# Antibody Fv variants against a bacterial methylated-DNA–protein-cysteine methyltransferase

Target, the inducible methylated-DNA–protein-cysteine methyltransferase (possibly a single domain of it): MNHGFFEQVYQIVAKIPEGQVATYSQIARALEQPHNARVVGWAMRQAPADRNLPCHRVVKKTGELAPAFTEQRALLENEGVPFDTRGRVQLTACNWNQ

Starting Fv: VH: QVQLQESGPGLVKPSETLSLTCTVSGFSVTTSNLHWVRQAPGKGLEWLGVIIVGFTILYNTPFTSRLTISVDTSKNQFSLKLSSVTAADTAVYYCAREGSDAFAHWGQGTLVTVSS VL: EIVLTQSPDFQSVTPKEKVTITCRASQSVDDYLHWYQQKPDQSPKLLIKHATTLVSGIPSRFSGSGSGTDFTLTINSLEAEDAATYYCQQYHDFPPTFGQGTKLEIK

The two are predicted to dock like this:
């Protein structure tokens, strides 16, 4: 299995606090890979279920959710994450600044 | 101008290691995501792997045990080694440079035949 | 992994006709869907990126549409030089994958 970069992504994602979010590009920048927010997305879709990672706390820079992750909104709302009327996360209220 | 060129032996015996080099010009191997893609004769395109900026390497799952991608920054080259080859590995091998999440520039390809 | 299914596999076409090729993804790829043209004995050539964006230098008779799971490449007035195999490719999920290809031939 391809480890290196994916494992680094998972280590950062595991640290995102309840009620807060990080963007794909924020994670990519933290790993000194600012061009590779899409590769962060690849890692998120491959996340091992037994790691119990808070993958729902990773969102697009616009606050948009992953369309295929249908439970993501409910999980974030249960943590108190605010949404706007378009269904986007209000990042200024909950963006994680580590 | 951006160019990529594959090179290496055109014939490899079964069970041996296929080894190819992509030489690039018009850009540095350090500034782009660089991919290997292959195409069996008469078949479609198959993605093999990528070396991303910062030299992290990702391999397509079926190849993780046999495929090695590497880079030589002093020669502006990146390379592919595929071990334990069989006839199923006969293909045209392409290197490609990513731009805007697509494969914007391709080498001309090199045919590698695996045969006794 | 995401499977891309193209239709048709093969089409024999008359010059100046409108040609439509479809690509269906097994799950959403948003707009991270690209189209390539490959002529015999040549490398693939990027035509359309991000479903709808025509690459500089590609003739305006080519266009792309769609998002999510259903995508279309259109050649609005086929030229003889457009005889080639066309591939869709997604970059949304690991690993990147290609459709099986659609071969266009001139009648």
């Amino acid at each position: 299995m391809n480890h290196g970069f994916f494992e680094q992504v998972y280590q950062i994602v595991a640290k995102i606090p309840e009620g807060q979010v990080a963007t794909y590009s924020q994670i990519a920048r933290a790993l000194e890979q600012p061009h590779n927010a899409r590769v962060v997305g690849w890692a998120m879709r491959q996340a091992p279920a037994d790691r119990n990672l808070p993958c729902h706390r990773v969102v697009k820079k616009t606050g948009e959710l992953a369309p295929a992750f249908t439970e993501q909104r409910a999980l974030l709302e249960n943590e108190g994450v605010p949404f706007d009327t378009r269904g986007r996360v209000q990042l200024t209220a909950c963006n994680w600044n580590q | 101008q951006v160019q990529l060129q594959e090179s290496g032996p055109g014939l490899v015996k079964p069970s041996e290691t296929l080894s190819l080099t992509c030489t690039v010009s018009g850009f540095s191997v350090t500034t782009s995501n660089l991919h290997w893609v292959r195409q069996a004769p008469g078949k479609g395109l198959e993605w093999l792997g990528v070396i991303i900026v910062g030299f992290t390497i990702l391999y397509n799952t079926p190849f993780t045990s046999r495929l090695t991608i590497s880079v030589d920054t002093s020669k502006n080259q990146f390379s592919l080694k595929l071990s334990s080859v069989t006839a199923a590995d006969t293909a045209v091998y392409y290197c490609a440079r990513e731009g805007s999440d697509a494969f914007a520039h391709w080498g001309q390809g090199t045919l590698v035949t695996v045969s006794s | 992994e995401i499977v891309l299914t193209q239709s048709p596999d093969f089409q024999s076409v008359t010059p100046k006709e409108k040609v439509t090729i479809t690509c269906r993804a097994s799950q959403s790829v948003d707009d991270y869907l690209h189209w390539y043209q490959q002529k015999p004995d040549q490398s693939p050539k990027l035509l359309i990126k991000h479903a709808t964006t025509l690459v500089s230098g590609i003739p305006s008779r080519f266009s792309g549409s769609g998002s999510g799971t259903d995508f279309t490449l259109t050649i609005n007035s086929l030229e003889a030089e457009d005889a080639a195999t066309y591939y869709c490719q997604q970059y949304h999920d690991f690993p990147p994958t290609f459709g099986q290809g659609t071969k266009l031939e001139i009648k």

All structures and changes in binding described here were predicted by computation, and none was measured. Numbering is sequential along each chain; antibody residues are marked VH or VL, and unmarked residues belong to the target.

The site combined aromatic side chains (Phe5, Phe6, Trp42), basic ones (Arg38, Arg45, Lys60) and a polar loop (Gln33, Asn36). In the starting model, CDR-H2 lay against Phe5 and Phe6, CDR-L3 gathered around Trp42 and Arg45, and VH Asn33 hydrogen-bonded to Asn36. VH Asp101, VL Tyr32 and VL Tyr91 flanked Arg38, while VL Asp30 formed a salt bridge with Lys60.

## Trp42 and its surroundings

The mutant combining VH p.Asn33Asp and VL p.Phe94Ile ranked worse than the starting design. The original residues had hydrogen-bonded to Asn36 and rested against Trp42, respectively. The mutant could not be placed reliably on the target, so its contacts were unknown, and neither substitution could be blamed alone.

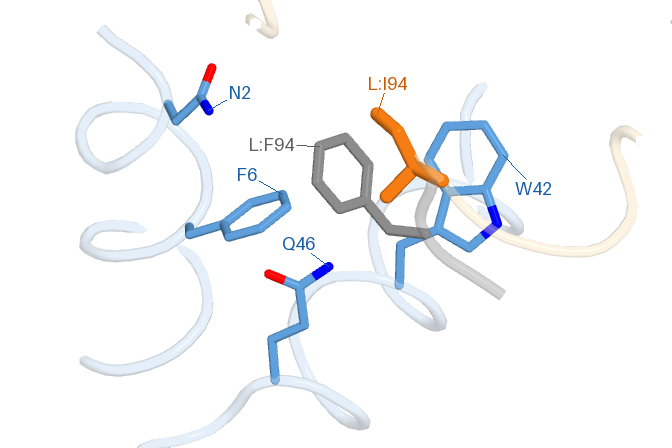
VL p.Phe94Ile near Phe6, Trp42 and Gln46, with the old side chain gray, the new one orange and target residues blue. Each close-up shows one of several predicted models, with close polar atoms joined by dashes; the text counts only contacts that most of the models share.

With VL p.Tyr91Ile, predicted affinity increased greatly, and this mutant became the best design so far. Isoleucine kept the tyrosine's packing against Arg38 and Trp42 and added a backbone hydrogen bond to Trp42. Elsewhere, VH Glu98 gained a salt bridge with Arg38. The smaller hydrophobic side chain may have let both target residues settle more favorably between the antibody loops.

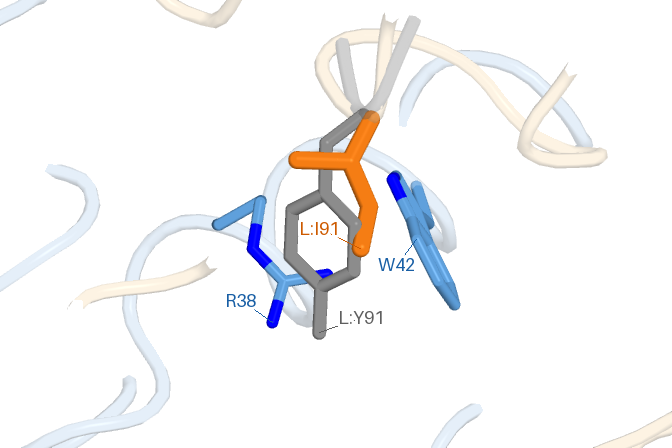
VL p.Tyr91Ile with target Arg38 and Trp42.

On that background, VH p.Leu58Asn was predicted to bind worse. Leucine had packed against Phe6 and Trp42, whereas asparagine only grazed His3 and Phe6. VH Phe55 gained contact with Phe5, but VH Val53 lost its backbone hydrogen bond to Gln33. A polar amide was probably a poor replacement for hydrocarbon beside these aromatic rings.

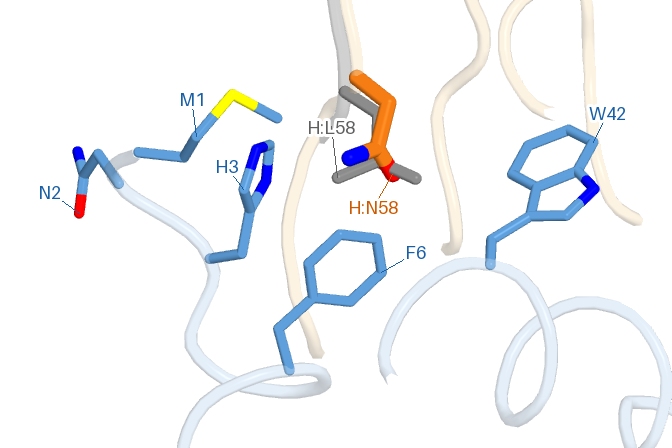
VH p.Leu58Asn with target His3, Phe6 and Trp42.

## Arg38 and CDR-H3

Together, VH p.Asp101Lys and VL p.Tyr32Trp were expected to reduce affinity sharply. Both new side chains still lay against Arg38, and VL Phe94 gained contact with His3, but the aspartate's salt bridge to Arg38 disappeared. Placing a positive charge beside arginine was the likely cost, although the tryptophan's effect was not isolated.

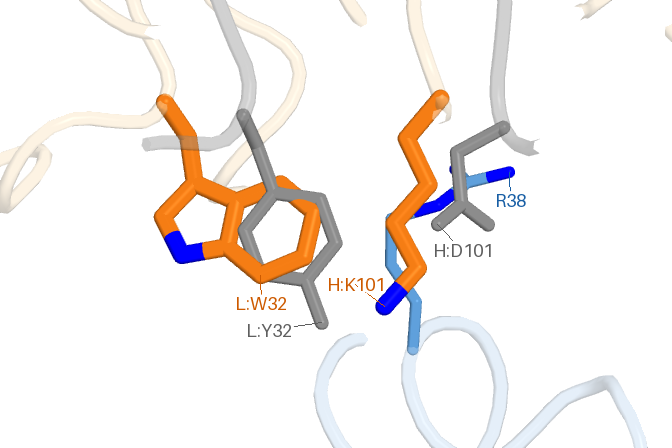
VH p.Asp101Lys and VL p.Tyr32Trp with target Arg38.

The single substitution VH p.Asp101Arg ranked far worse than the best design so far. No dependable model of the complex emerged. The result showed that charge reversal here was damaging by itself, plausibly because it exchanged attraction to Arg38 for repulsion and extra bulk.

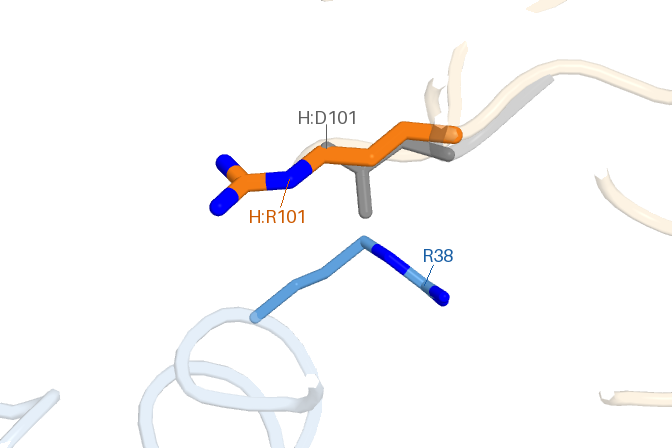
VH p.Asp101Arg with target Arg38.

## The CDR-H2 and CDR-L3 contacts

For VH p.Ile52Tyr, predicted affinity decreased steeply. Isoleucine had packed against Val39; tyrosine also reached Asn36 and Trp42 and hydrogen-bonded to Arg38. Nearby, VH Val53 met His35 and moved its backbone hydrogen bond from Gln33 to Asn36, while VH Gly54 bonded to Gln33. However, VH Asn33 lost its bond to Asn36, and VL Tyr32 left Arg38. The large ring apparently made its new contacts by displacing more valuable ones.

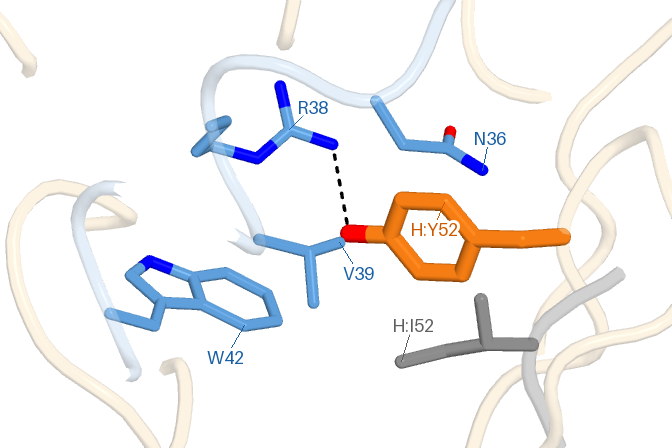
VH p.Ile52Tyr with target Asn36, Arg38, Val39 and Trp42.

The mutant carrying VH p.Ile57Leu and VH p.Leu58Tyr was inferior by the score. VH position 57 lost a marginal contact with Asn2. The tyrosine stayed against Phe6 and hydrogen-bonded to the backbone of Phe5 and Phe6, and VH Thr56 gained contact with Gly4. Like asparagine before it, however, tyrosine lacked the packing of VH Leu58 against Trp42, suggesting that this contact mattered.

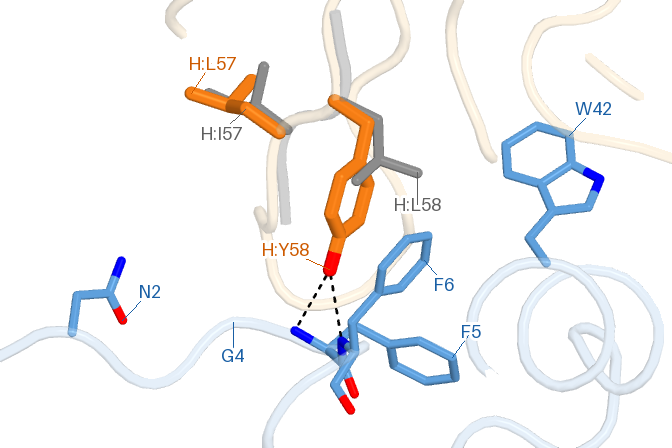
VH p.Ile57Leu and VH p.Leu58Tyr with target Asn2, Phe5, Phe6 and Trp42.

Pairing VH p.Ile52Ser with VL p.His92Ile was expected to reduce affinity. Serine traded packing against Val39 for a hydrogen bond to Asn36. VL Ile92 preserved the histidine's backbone bond to Trp42 and its contact with Arg45. Lost hydrophobic contact at VH position 52 was therefore the more visible explanation, though not a proven one.

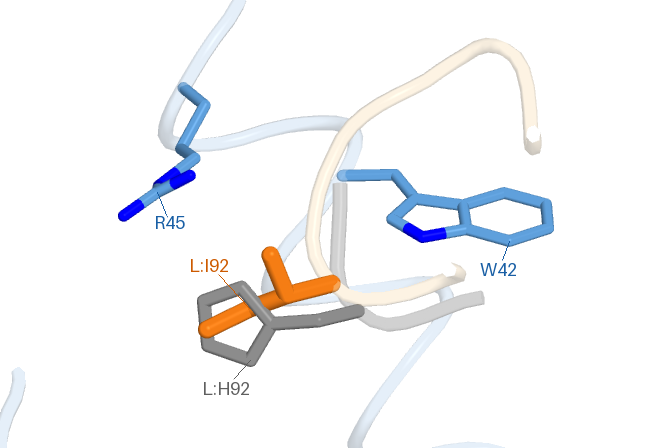
VL p.His92Ile with target Trp42 and Arg45.

VL p.His92Tyr left predicted affinity essentially unchanged and was not carried forward. Tyrosine retained the backbone bond to Trp42 and the packing against Arg45, and added hydrogen bonding to Arg45. Such bonds may yield little when they merely replace bonds to water.

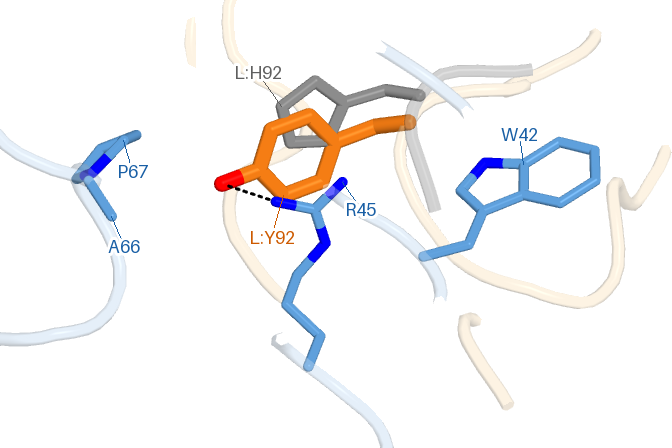
VL p.His92Tyr with target Trp42, Arg45, Ala66 and Pro67.

The mutant with VH p.Gly54Leu and VL p.Phe94Ser was predicted to bind better and became the best design so far. Glycine had only brushed Gln33, whereas leucine packed against Phe5. Serine kept the phenylalanine's contact with Trp42 but not with Gln46, and VH Val53 lost its backbone bond to Gln33. Covering Phe5 may have outweighed these losses, but the substitutions were not tested separately.

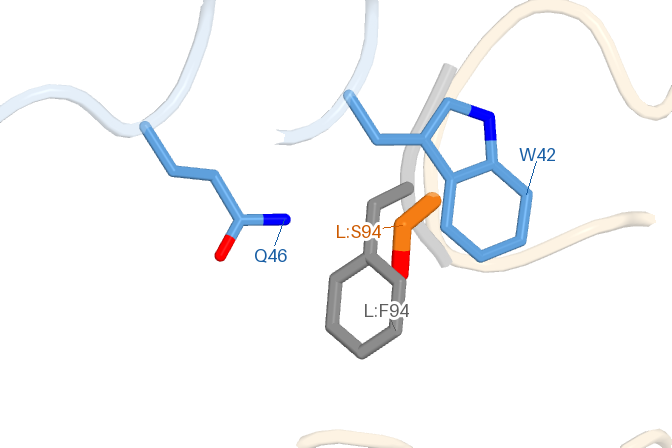
VL p.Phe94Ser with target Trp42 and Gln46.

Added to that design, VH p.Ile52Val and VH p.Thr56Ala ranked worse. Valine still reached Val39. Threonine had packed against Phe5 and hydrogen-bonded to its backbone, while alanine made only glancing contact with Asn2, Phe5 and Phe6. Removal of the hydroxyl was a plausible cause, though the shorter valine could have contributed.

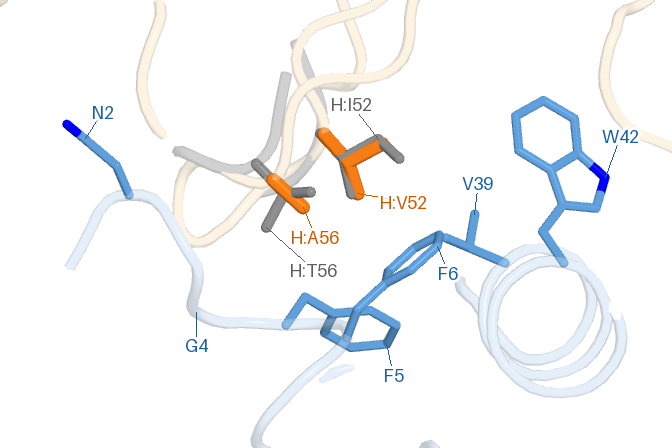
VH p.Ile52Val and VH p.Thr56Ala with target Phe5, Phe6 and Val39.

## Asn36 and Phe5

With VH p.Asn33Phe and VH p.Thr56Val, predicted affinity decreased greatly. The complex could not be modelled with confidence, leaving the new contacts unknown. Neither nonpolar side chain could have supplied the original hydrogen bonds, from VH Asn33 to Asn36 and from VH Thr56 to the Phe5 backbone, which may explain the decline.

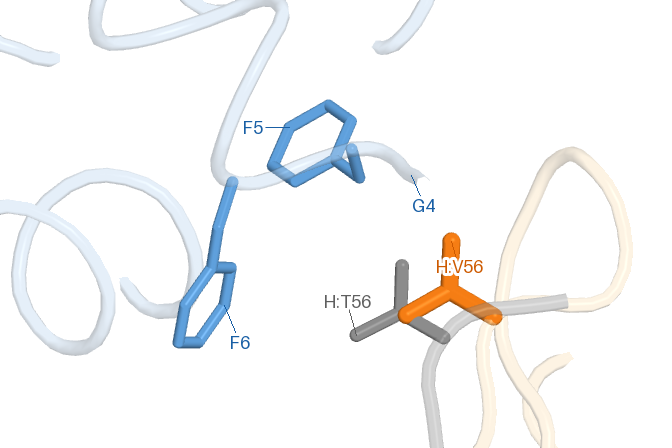
VH p.Thr56Val with target Gly4, Phe5 and Phe6.

The combination of VH p.Asn33Ser and VH p.Leu54His was far inferior by the score. The shorter serine scarcely reached Asn36 and lost the hydrogen bond. Histidine gave up the leucine's contact with Phe5 to pack against and hydrogen-bond with Gln33. This new polar contact evidently did not compensate, although the share of each substitution was unresolved.

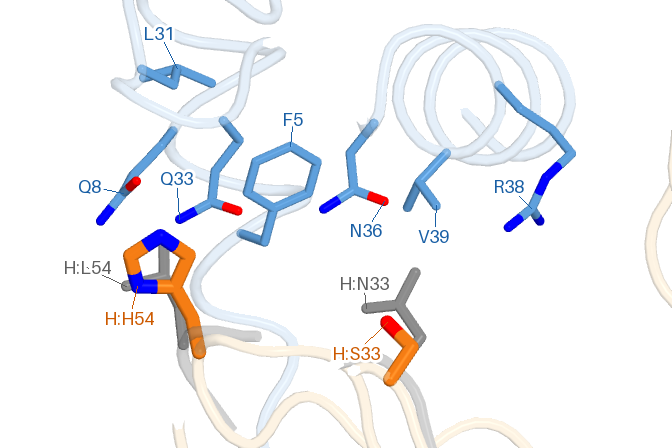
VH p.Asn33Ser and VH p.Leu54His with target Phe5, Gln33 and Asn36.

## The basic residues and the N-terminal segment

VH p.Phe55Gly together with VL p.Asp93Phe was expected to enhance affinity, and both were carried forward. VH Phe55 had made no consistent target contact, and glycine lightly touched Gly4 and Phe5. VL Phe93 lay against Arg45 without the aspartate's salt bridge. Meanwhile, VH Ile52 gained packing against Phe5, and VH Thr56 packed against Phe6 and bonded to its backbone. Glycine may have let CDR-H2 fit more closely, and an aromatic ring can suit arginine, but neither effect was isolated.

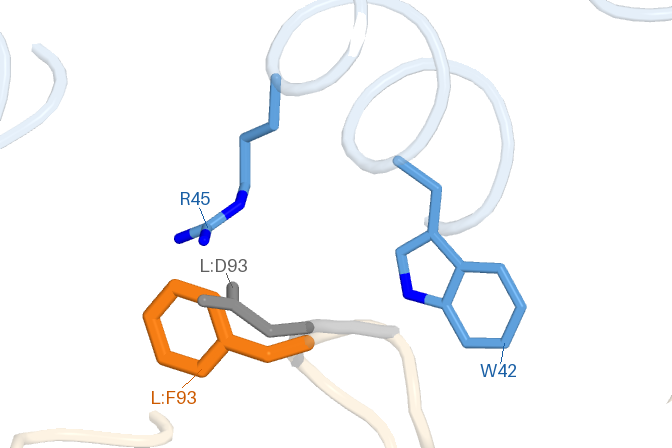
VL p.Asp93Phe with target Trp42 and Arg45.

The mutant bearing VH p.Leu54Val and VL p.Asp30His was predicted to bind far worse than the best design so far. Leucine had packed against Phe5 and made a backbone-to-backbone hydrogen bond with Gly4; valine merely skimmed Gln33. VH Ile52 also lost Phe5, and VH Thr56 exchanged its Phe6 interactions for packing against Phe5. Histidine replaced the salt bridge to Lys60 with a hydrogen bond and touched Pro67. The rearranged CDR-H2 contacts, the lost charge pair or both could have been responsible.

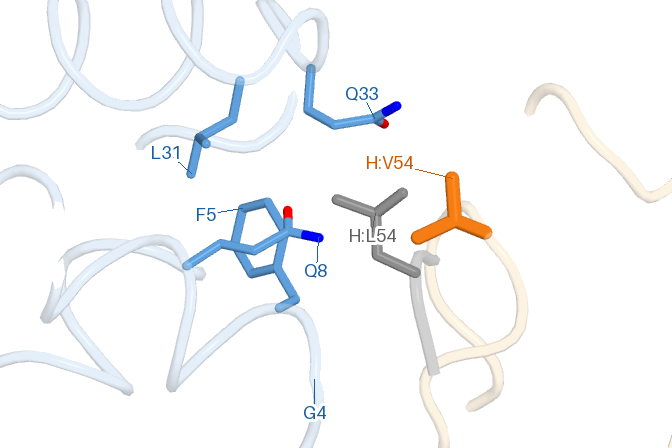
VH p.Leu54Val with target Gly4, Phe5 and Gln33.

VH p.Asp101Leu combined with VL p.Ser94Arg ranked far worse. No trustworthy binding geometry was obtained. Leucine could not form the aspartate's salt bridge with Arg38, a deficit shared by every substitution tried there. Arginine also introduced bulk and positive charge where serine had met Trp42, possibly adding to the penalty.

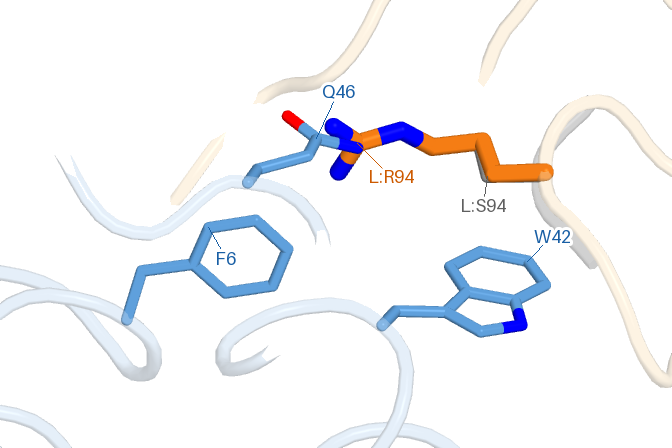
VL p.Ser94Arg laid onto the earlier design's pose, with target Phe6, Trp42 and Gln46.

## The interface as a whole

The best design overall carried VH p.Gly54Leu, VH p.Phe55Gly, VL p.Tyr91Ile, VL p.Asp93Phe and VL p.Phe94Ser. It ranked far better than the start, and its interface was predicted with confidence.

Final Fv: VH: QVQLQESGPGLVKPSETLSLTCTVSGFSVTTSNLHWVRQAPGKGLEWLGVIIVLGTILYNTPFTSRLTISVDTSKNQFSLKLSSVTAADTAVYYCAREGSDAFAHWGQGTLVTVSS VL: EIVLTQSPDFQSVTPKEKVTITCRASQSVDDYLHWYQQKPDQSPKLLIKHATTLVSGIPSRFSGSGSGTDFTLTINSLEAEDAATYYCQQIHFSPPTFGQGTKLEIK

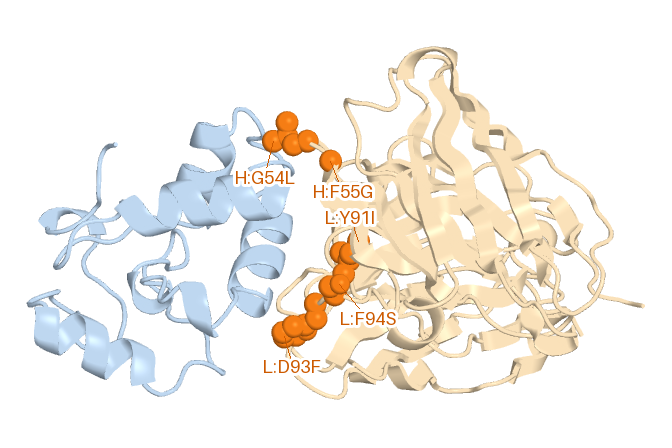
The final complex, with the target pale blue, the binder pale orange and side chains that differ from the start as orange spheres.

The predictions favored hydrophobic cover for the target's aromatic residues: VH Ile52 and VH Leu54 on Phe5, VH Leu58 across Phe6 and Trp42, and VL Ile91 and VL Pro96 on Trp42. Only VL Ile91 was shown to improve the ranking on its own. They also favored acidic partners for Arg38 (VH Glu98 and VH Asp101) and, on evidence from paired substitutions, VL Asp30 at Lys60, VH Asn33 at Asn36 and VH Thr56 at the Phe5–Phe6 backbone. Glycine at VH 55, an aromatic ring at VL 93 and serine at VL 94 fitted this arrangement, and VL 92 kept its backbone bond to Trp42 with every side chain tried.

The predictions disfavored positive charge beside Arg38, a bulky ring at VH 52, and giving up hydrophobic packing in CDR-H2 for additional hydrogen bonds.